Editing a minibinder against a LysR family transcriptional regulator

The target was a LysR family transcriptional regulator from Actinomycetes, possibly a single domain of it.

Target sequence: MEHRDIEIFLALAEELHFGRTAGQLHVSPARVSQAIKKQERAIGAELFARTSRNVRLTLAGEQLRADLIPVYRGLRVGICGRLW

Starting binder sequence: SNAELSAQMVEFFERIGKEAKSKEEAIRMIDARIRYLRRSPGADRPFVRILVGILENLRRDIAAQP

Predicted complex (target, then binder):
């Protein structure tokens, strides 16, 4: 419960490295890959392009990042840490 | 547009933070928002499906609070 698919996506979009992202979020690299593949299936497009040496955002990935940043920020500011 | 939906989600999160006085009230507000998105003409759009997923995860986390 510490990490969400949106958090994983945004962290990978910043780090552009699966291993570093997994380490930062205290999850396995397999969990990162699964979250990204799930989102790519939902979007119907690749969000990241990988070569043997590099990870980069695709155009669809850049667009999703731009749309999600305000949502994630709003969630953290408005909700996270709230006790009821 | 996705930008409009994003802005609406930010406003929604702010409203929960300001107005919900119990976890039960917050859950009711989330359930109503999920229903609204699922009944909208654009419910099949990938970004709307992602937003519903975010709300479902939030609902689960709030329900799990002691």
């Amino acid at each position: 419960m510490e990490h969400r698919d949106i958090e994983i996506f945004l962290a990978l979009a910043e780090e552009l490295h699966f291993g570093r992202t997994a380490g930062q979020l205290h999850v396995s690299p397999a969990r990162v890959s699964q979250a990204i593949k799930k989102q790519e299936r939902a979007i119907g497009a690749e969000l990241f392009a990988r070569t043997s040496r590099n990870v980069r955002l695709t155009l669809a990935g850049e667009q999703l990042r731009a749309d999600l940043i305000p949502v994630y920020r709003g969630l953290r500011v408005g909700i996270c840490g709230r006790l009821w | 547009s996705n930008a409009e939906l994003s802005a609406q989600m930010v406003e929604f999160f702010e409203r929960i933070g300001k107005e919900a006085k119990s976890k039960e009230e917050a859950i009711r507000m989330i359930d109503a928002r999920i229903r609204y998105l699922r009944r909208s003409p654009g419910a099949d759009r990938p970004f709307v499906r992602i937003l519903v997923g975010i709300l479902e995860n939030l609902r689960r986390d709030i329900a799990a609070q002691p």

All structures and binding effects described here were predicted by computation, and none was measured.

Round 1. Tyrosine in place of Pro46 and glutamate in place of Asp61, both in the binder's third helix, gave a predicted gain. Proline had touched target Ile43, and the larger ring also reached target Met1 and Ala42. That added packing may have outweighed losing Asp61's salt bridge to target Arg4, though neither edit was tested alone. Both entered the working design.

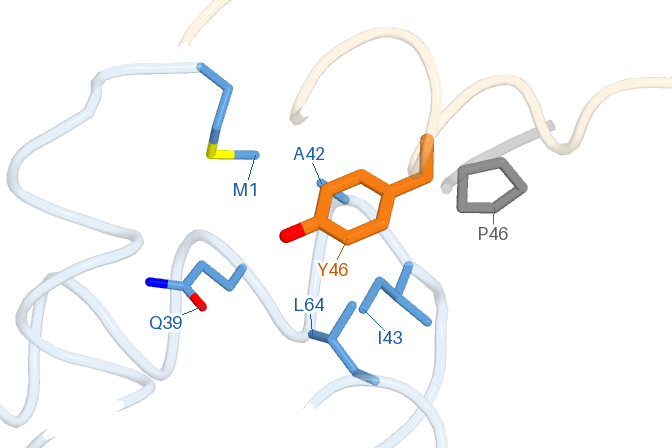
Tyrosine (orange) in place of Pro46 (gray), with target residues including Met1, Ala42 and Ile43 in blue. Only one of the repeated predictions is pictured each time, with dashes for its possible hydrogen bonds; the text follows the consensus of the predictions, so the two can differ.

Round 2. With leucine in place of Ile54 and asparagine in place of Leu58, both in the third helix, predicted binding was greatly reduced. Leu54 kept contact with target Tyr72 and added target His3. Asn58 still lay against target Leu75 and Ile79, where burying a polar amide was probably costly. Both edits were dropped.

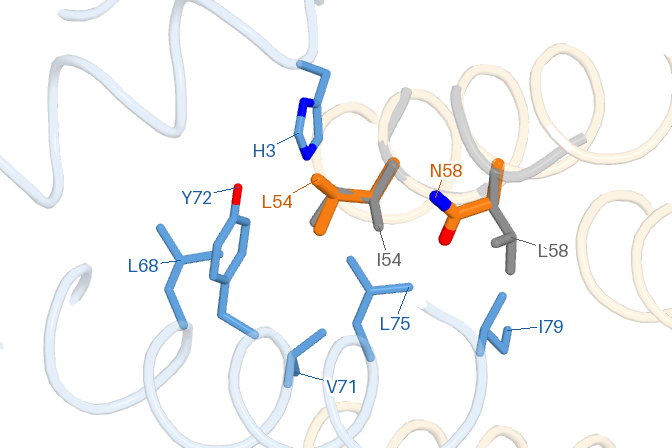
Leucine in place of Ile54 and asparagine in place of Leu58, with target His3, Tyr72, Leu75 and Ile79.

Round 3. Arginine in place of first-helix Phe13, with methionine in place of Leu58, produced a large predicted loss. Arginine hydrogen-bonded to the backbone of target Gly74 but gave up the ring's packing against target Val71 and Ile79. Methionine also lost target Ile79. The new bond apparently could not replace the hydrophobic cover, and the pair was discarded.

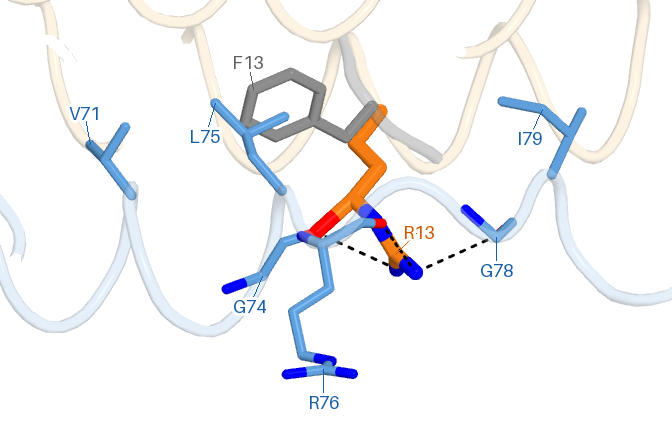
Arginine in place of Phe13, near target Val71, Gly74, Leu75 and Ile79.

Round 4. Glutamine in place of first-helix Gly17 and tyrosine in place of third-helix Gly53 left predicted binding about unchanged. Tyrosine met target Met1 and Ile6 and hydrogen-bonded to the target backbone at Glu2 and Arg4. Glutamine touched target Gly78 but lacked glycine's backbone hydrogen bond to target Arg82. The effects may have cancelled, and neither edit was kept.

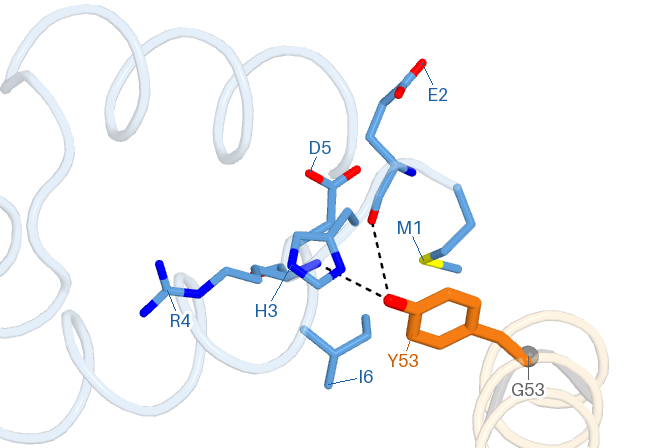
Tyrosine in place of Gly53, beside target Met1 through Ile6.

Round 5. Tyrosine in place of Phe47 and glycine in place of Ile50, in the third helix, reduced predicted binding. Tyrosine preserved the packing against target Leu64, Asp67 and Leu68 and added a hydrogen bond to that aspartate's backbone. Glycine largely lost isoleucine's contact with target Ile6 and may have loosened the helix. Neither was retained.

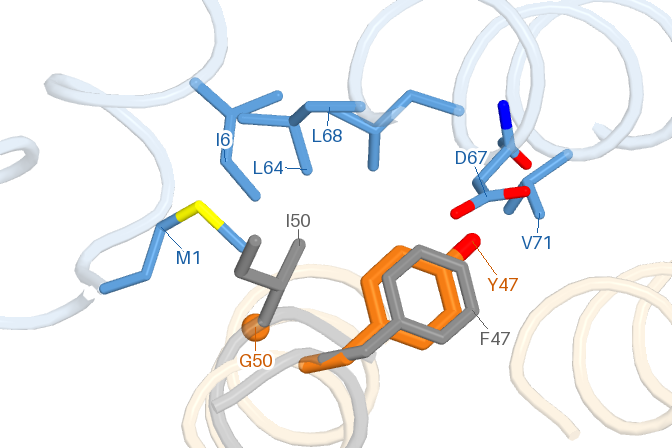
Tyrosine in place of Phe47 and glycine in place of Ile50, with target Ile6, Leu64, Asp67 and Leu68.

Round 6. Glycine in place of loop residue Ala20, asparagine in place of second-helix Lys23 and alanine in place of Gly53 made little difference to predicted binding. Ala20's hydrogen bonds to target Arg82 and Trp84 vanished, and packing around that tryptophan thinned. Perhaps in compensation, binder residues 21 to 23 hydrogen-bonded to target Arg82, and Ala53 touched target Met1. The working design stood.

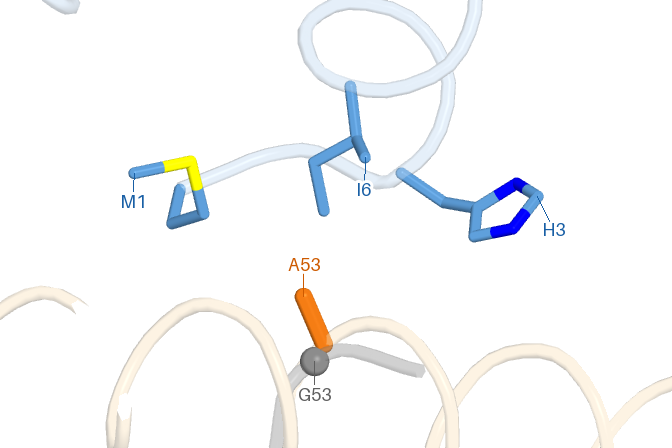
Alanine in place of Gly53, near target Met1, His3 and Ile6.

Round 7. Aspartate in place of first-helix Ile16 and methionine in place of terminal Pro66 brought a predicted loss. Isoleucine had rested against target Ile79 and Trp84, whereas aspartate only grazed the tryptophan. A carboxylate probably suited this nonpolar patch poorly. Met66 found no lasting partner, and both edits were set aside.

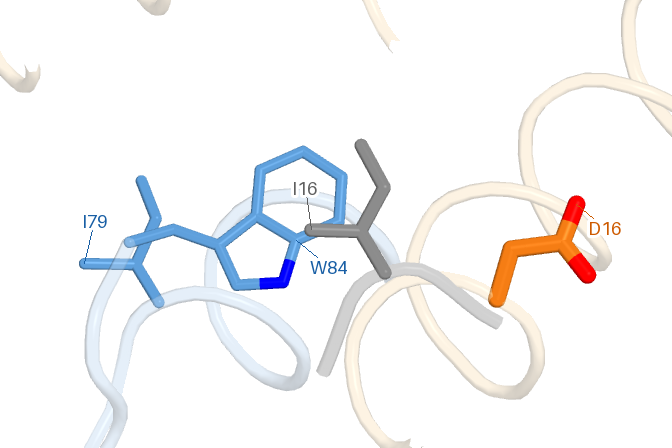
Aspartate in place of Ile16, beside target Ile79 and Trp84.

Round 8. With tryptophan in place of Phe47 and phenylalanine in place of Leu58, predicted binding was reduced. Tryptophan traded target Leu64 for Val71, while Phe58 kept leucine's partners. Binder Phe13 lost target Val71 and Ile79, suggesting that the bigger side chains crowded it. Neither edit was kept.

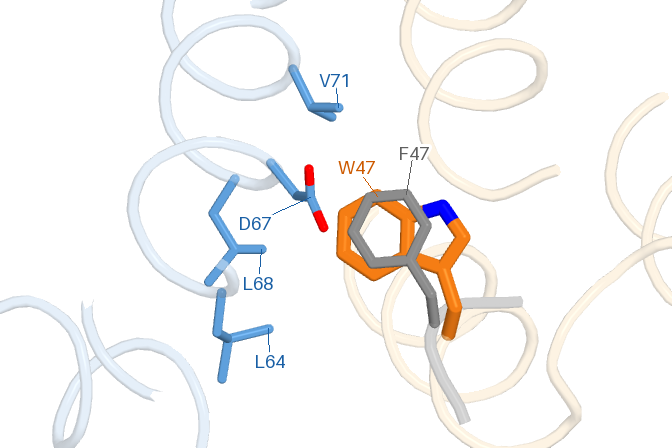
Tryptophan in place of Phe47, with target Leu64, Asp67, Leu68 and Val71.

Round 9. Alanine in place of Ile54 and lysine in place of Pro66 caused a large predicted loss. Alanine lost isoleucine's contact with target Tyr72 and only brushed target Ile6, probably leaving a gap in the hydrophobic interface. Lysine made no persistent contact. The pair was dropped.

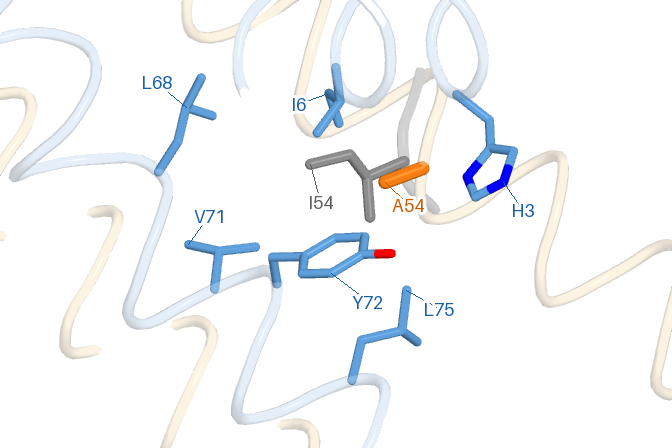
Alanine in place of Ile54, near target Ile6, Val71, Tyr72 and Leu75.

Round 10. Valine in place of Ser6 and leucine in place of Ile16, both in the first helix, improved predicted binding. Serine had hydrogen-bonded to the backbone of target Asp67. Valine instead packed against target Asp67, Pro70 and Val71, a largely nonpolar surface that plausibly favored it. Leu16 maintained contact with target Ile79 and Trp84. Their separate contributions were unresolved, and both joined the working design.

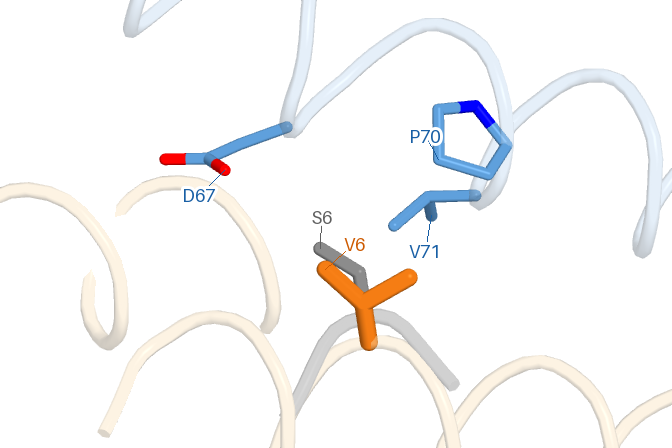
Valine in place of Ser6, beside target Asp67, Pro70 and Val71.

Round 11. Arginine in place of Gly17 and aspartate in place of third-helix Asn57 sharply reduced predicted binding. Arginine kept the backbone hydrogen bond to target Arg82 and reached target Gly78, while aspartate added a hydrogen bond to asparagine's partner, target His3. These contacts did not explain the loss, although repulsion between the arginines was possible. Neither edit stayed.

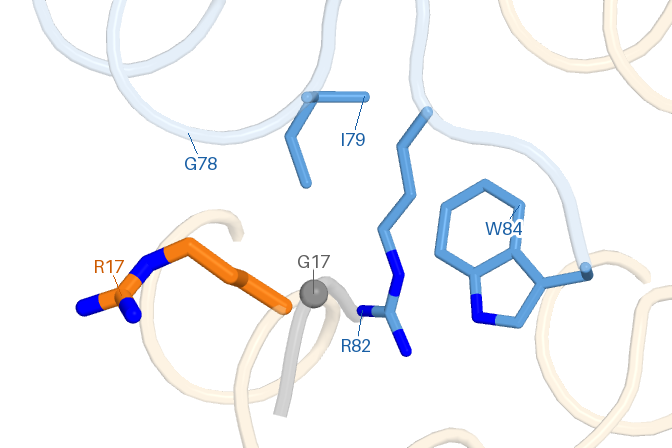
Arginine in place of Gly17, near target Gly78 and Arg82.

Round 12. With isoleucine in place of Leu16 and threonine in place of loop residue Ser22, predicted binding was essentially unchanged. Either isomer at position 16 covered target Ile79 and Trp84, and threonine, like serine, only skimmed that tryptophan. These conservative edits were not adopted.

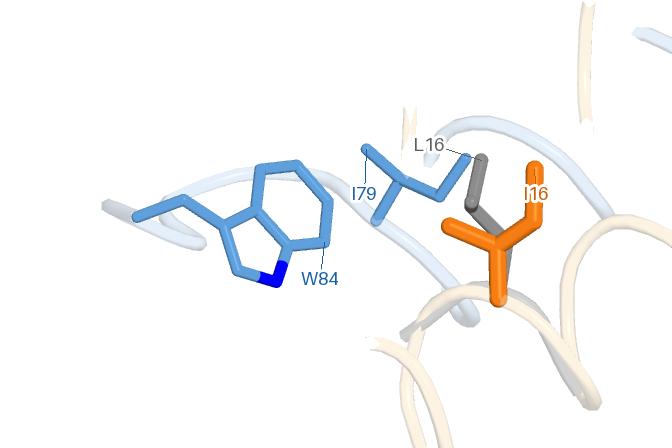
Isoleucine in place of Leu16, with target Ile79 and Trp84.

Round 13. Isoleucine in place of Leu16, now with aspartate in place of Asn57, gave a predicted loss. Isoleucine again preserved leucine's packing, and aspartate hydrogen-bonded to the backbone of target His3. Comparison with round 12 pointed tentatively to the aspartate, though its contacts offered no clear reason. Both were discarded.

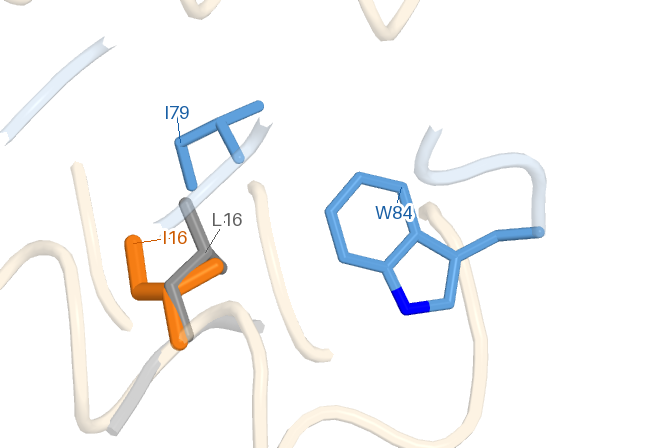
Isoleucine in place of Leu16, alongside target Ile79 and Trp84.

Round 14. Glycine in place of Phe13 and phenylalanine in place of Lys18, in the first helix, led to a large predicted loss. Removing the ring at position 13 nearly abolished its contact with target Gly74 and Leu75 and may have destabilized the helix. Phe18, like lysine, scarcely reached target Arg82, so probably offered little in return. The working design stood.

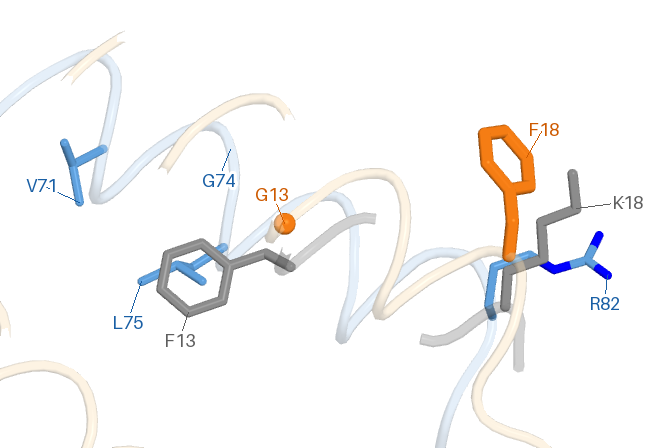
Glycine in place of Phe13 and phenylalanine in place of Lys18, with target Gly74, Leu75 and Arg82.

Round 15. With methionine in place of Val6 and serine in place of Ala20, predicted binding was greatly reduced. Methionine kept valine's partners, while the hydrogen bond to target Trp84 passed from alanine's backbone to serine's side chain. Such modest contact changes did not account for the size of the loss. Neither edit was kept.

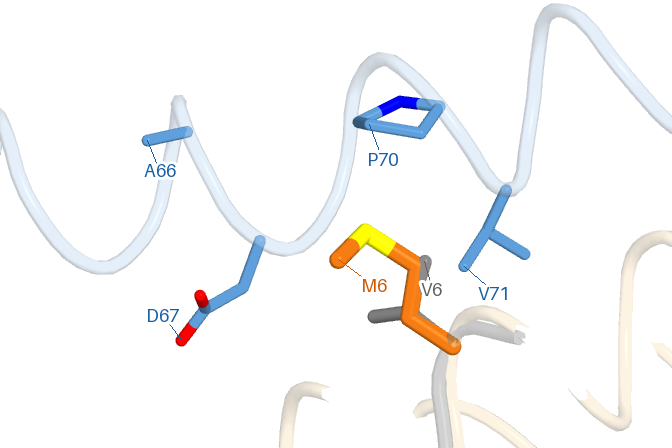
Methionine in place of Val6, near target Asp67, Pro70 and Val71.

Round 16. Threonine in place of Ser22, proline in place of Tyr46 and aspartate in place of Asn57 yielded a predicted gain. Proline kept only target Ile43 of tyrosine's partners, but binder Phe47 gained target Leu64, and binder Arg49 hydrogen-bonded to the backbone of target Ala42. Position 57 left target His3 to bond with the backbone of target Asp5, despite their like charges, while Thr22 remained peripheral. The third helix may have settled differently, which could explain why Asp57 fared better in this combination. All three edits were carried forward.

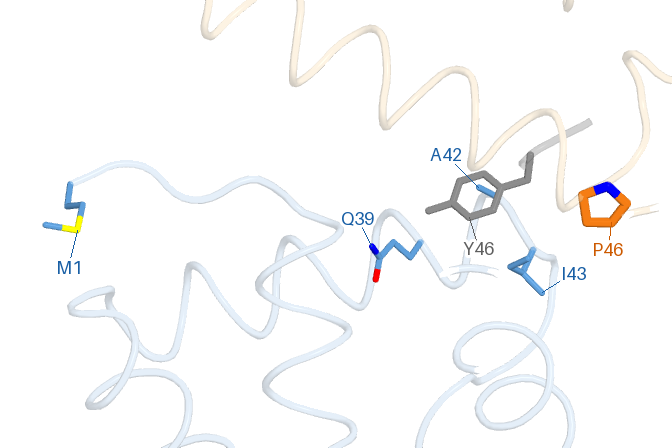
Proline in place of Tyr46, with target Met1, Gln39, Ala42 and Ile43.

Round 17. Threonine in place of Gly17, leucine in place of Lys23 and lysine in place of Asp57 produced a large predicted loss. Hydrogen bonds from positions 17 and 57 to target Arg82 and Asp5 disappeared, and position 23 moved from target Trp84 to Leu83. The whole binder shifted on the target, so no single edit could be blamed. All were dropped.

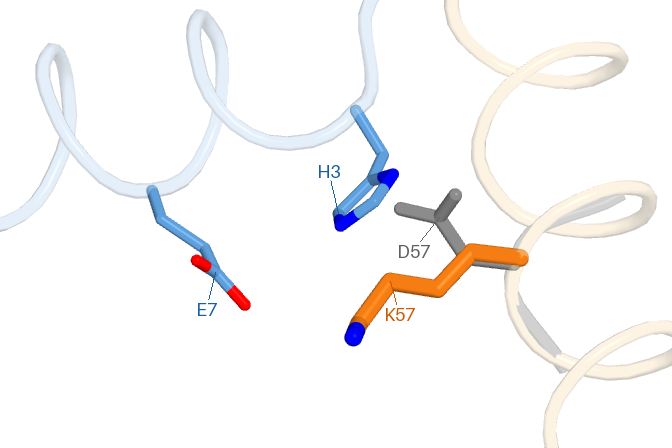
Lysine in place of Asp57, near target His3 and Glu7, with the previous binder superimposed on the new pose.

Round 18. Tryptophan in place of Ala20 and valine in place of third-helix Leu51 reduced predicted binding. The new ring touched target Ile79, Arg82 and Leu83 but seemingly displaced target Trp84, which lost contact with binder positions 16, 20, 26 and 62. The shorter valine no longer reached target Val71. Neither edit was retained.

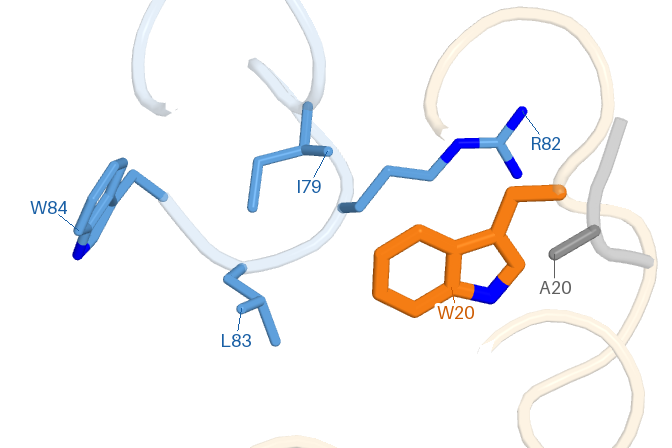
Tryptophan in place of Ala20, with target Ile79, Arg82, Leu83 and Trp84.

The working design from round 16 was the best overall, with a confidently modelled interface and a large predicted gain over the start. Its new residues were Val6, Leu16, Thr22, Asp57 and Glu61.

Final binder sequence: SNAELVAQMVEFFERLGKEAKTKEEAIRMIDARIRYLRRSPGADRPFVRILVGILEDLRREIAAQP

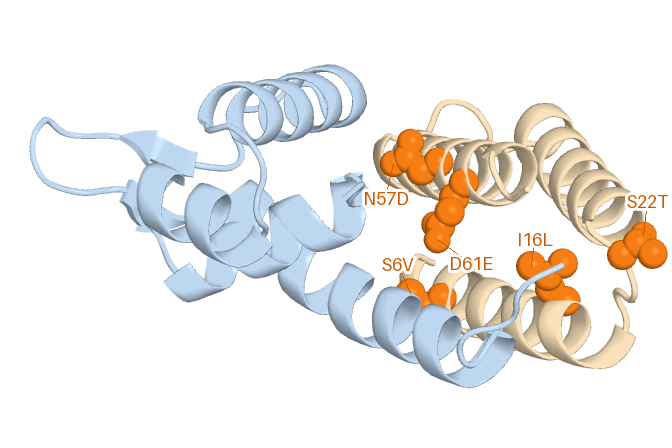
The final complex, with the target pale blue, the binder pale orange and side chains that differ from the start as orange spheres.

The predictions favored close-fitting hydrophobic side chains along the target helix spanning Leu64 to Ile79: valine at binder position 6, phenylalanine at 13 and 47, and leucine at 51 and 58. Binder Ile50 and Ile54 extended that surface to target Ile43 and Ile6. Around target Trp84, the models favored leucine or isoleucine at 16 and a small alanine at 20, supported by binder Lys23, Ala26 and Ile62.

Polar contacts edged the favored interface, linking the binder backbone at Gly17 and Ala20 to target Arg82, binder Asn2 to target Asp67, and binder Glu61 to target Arg4. Binder Asp57 accompanied a predicted gain only alongside Pro46 and Thr22.

Although edits always came in combination, the predictions argued against shrinking the central hydrophobic residues, placing polar or charged groups at 13, 16 or 58, or introducing tryptophan at 20 or 47. An extra hydrogen bond was no assurance of better predicted binding, especially when packing was lost.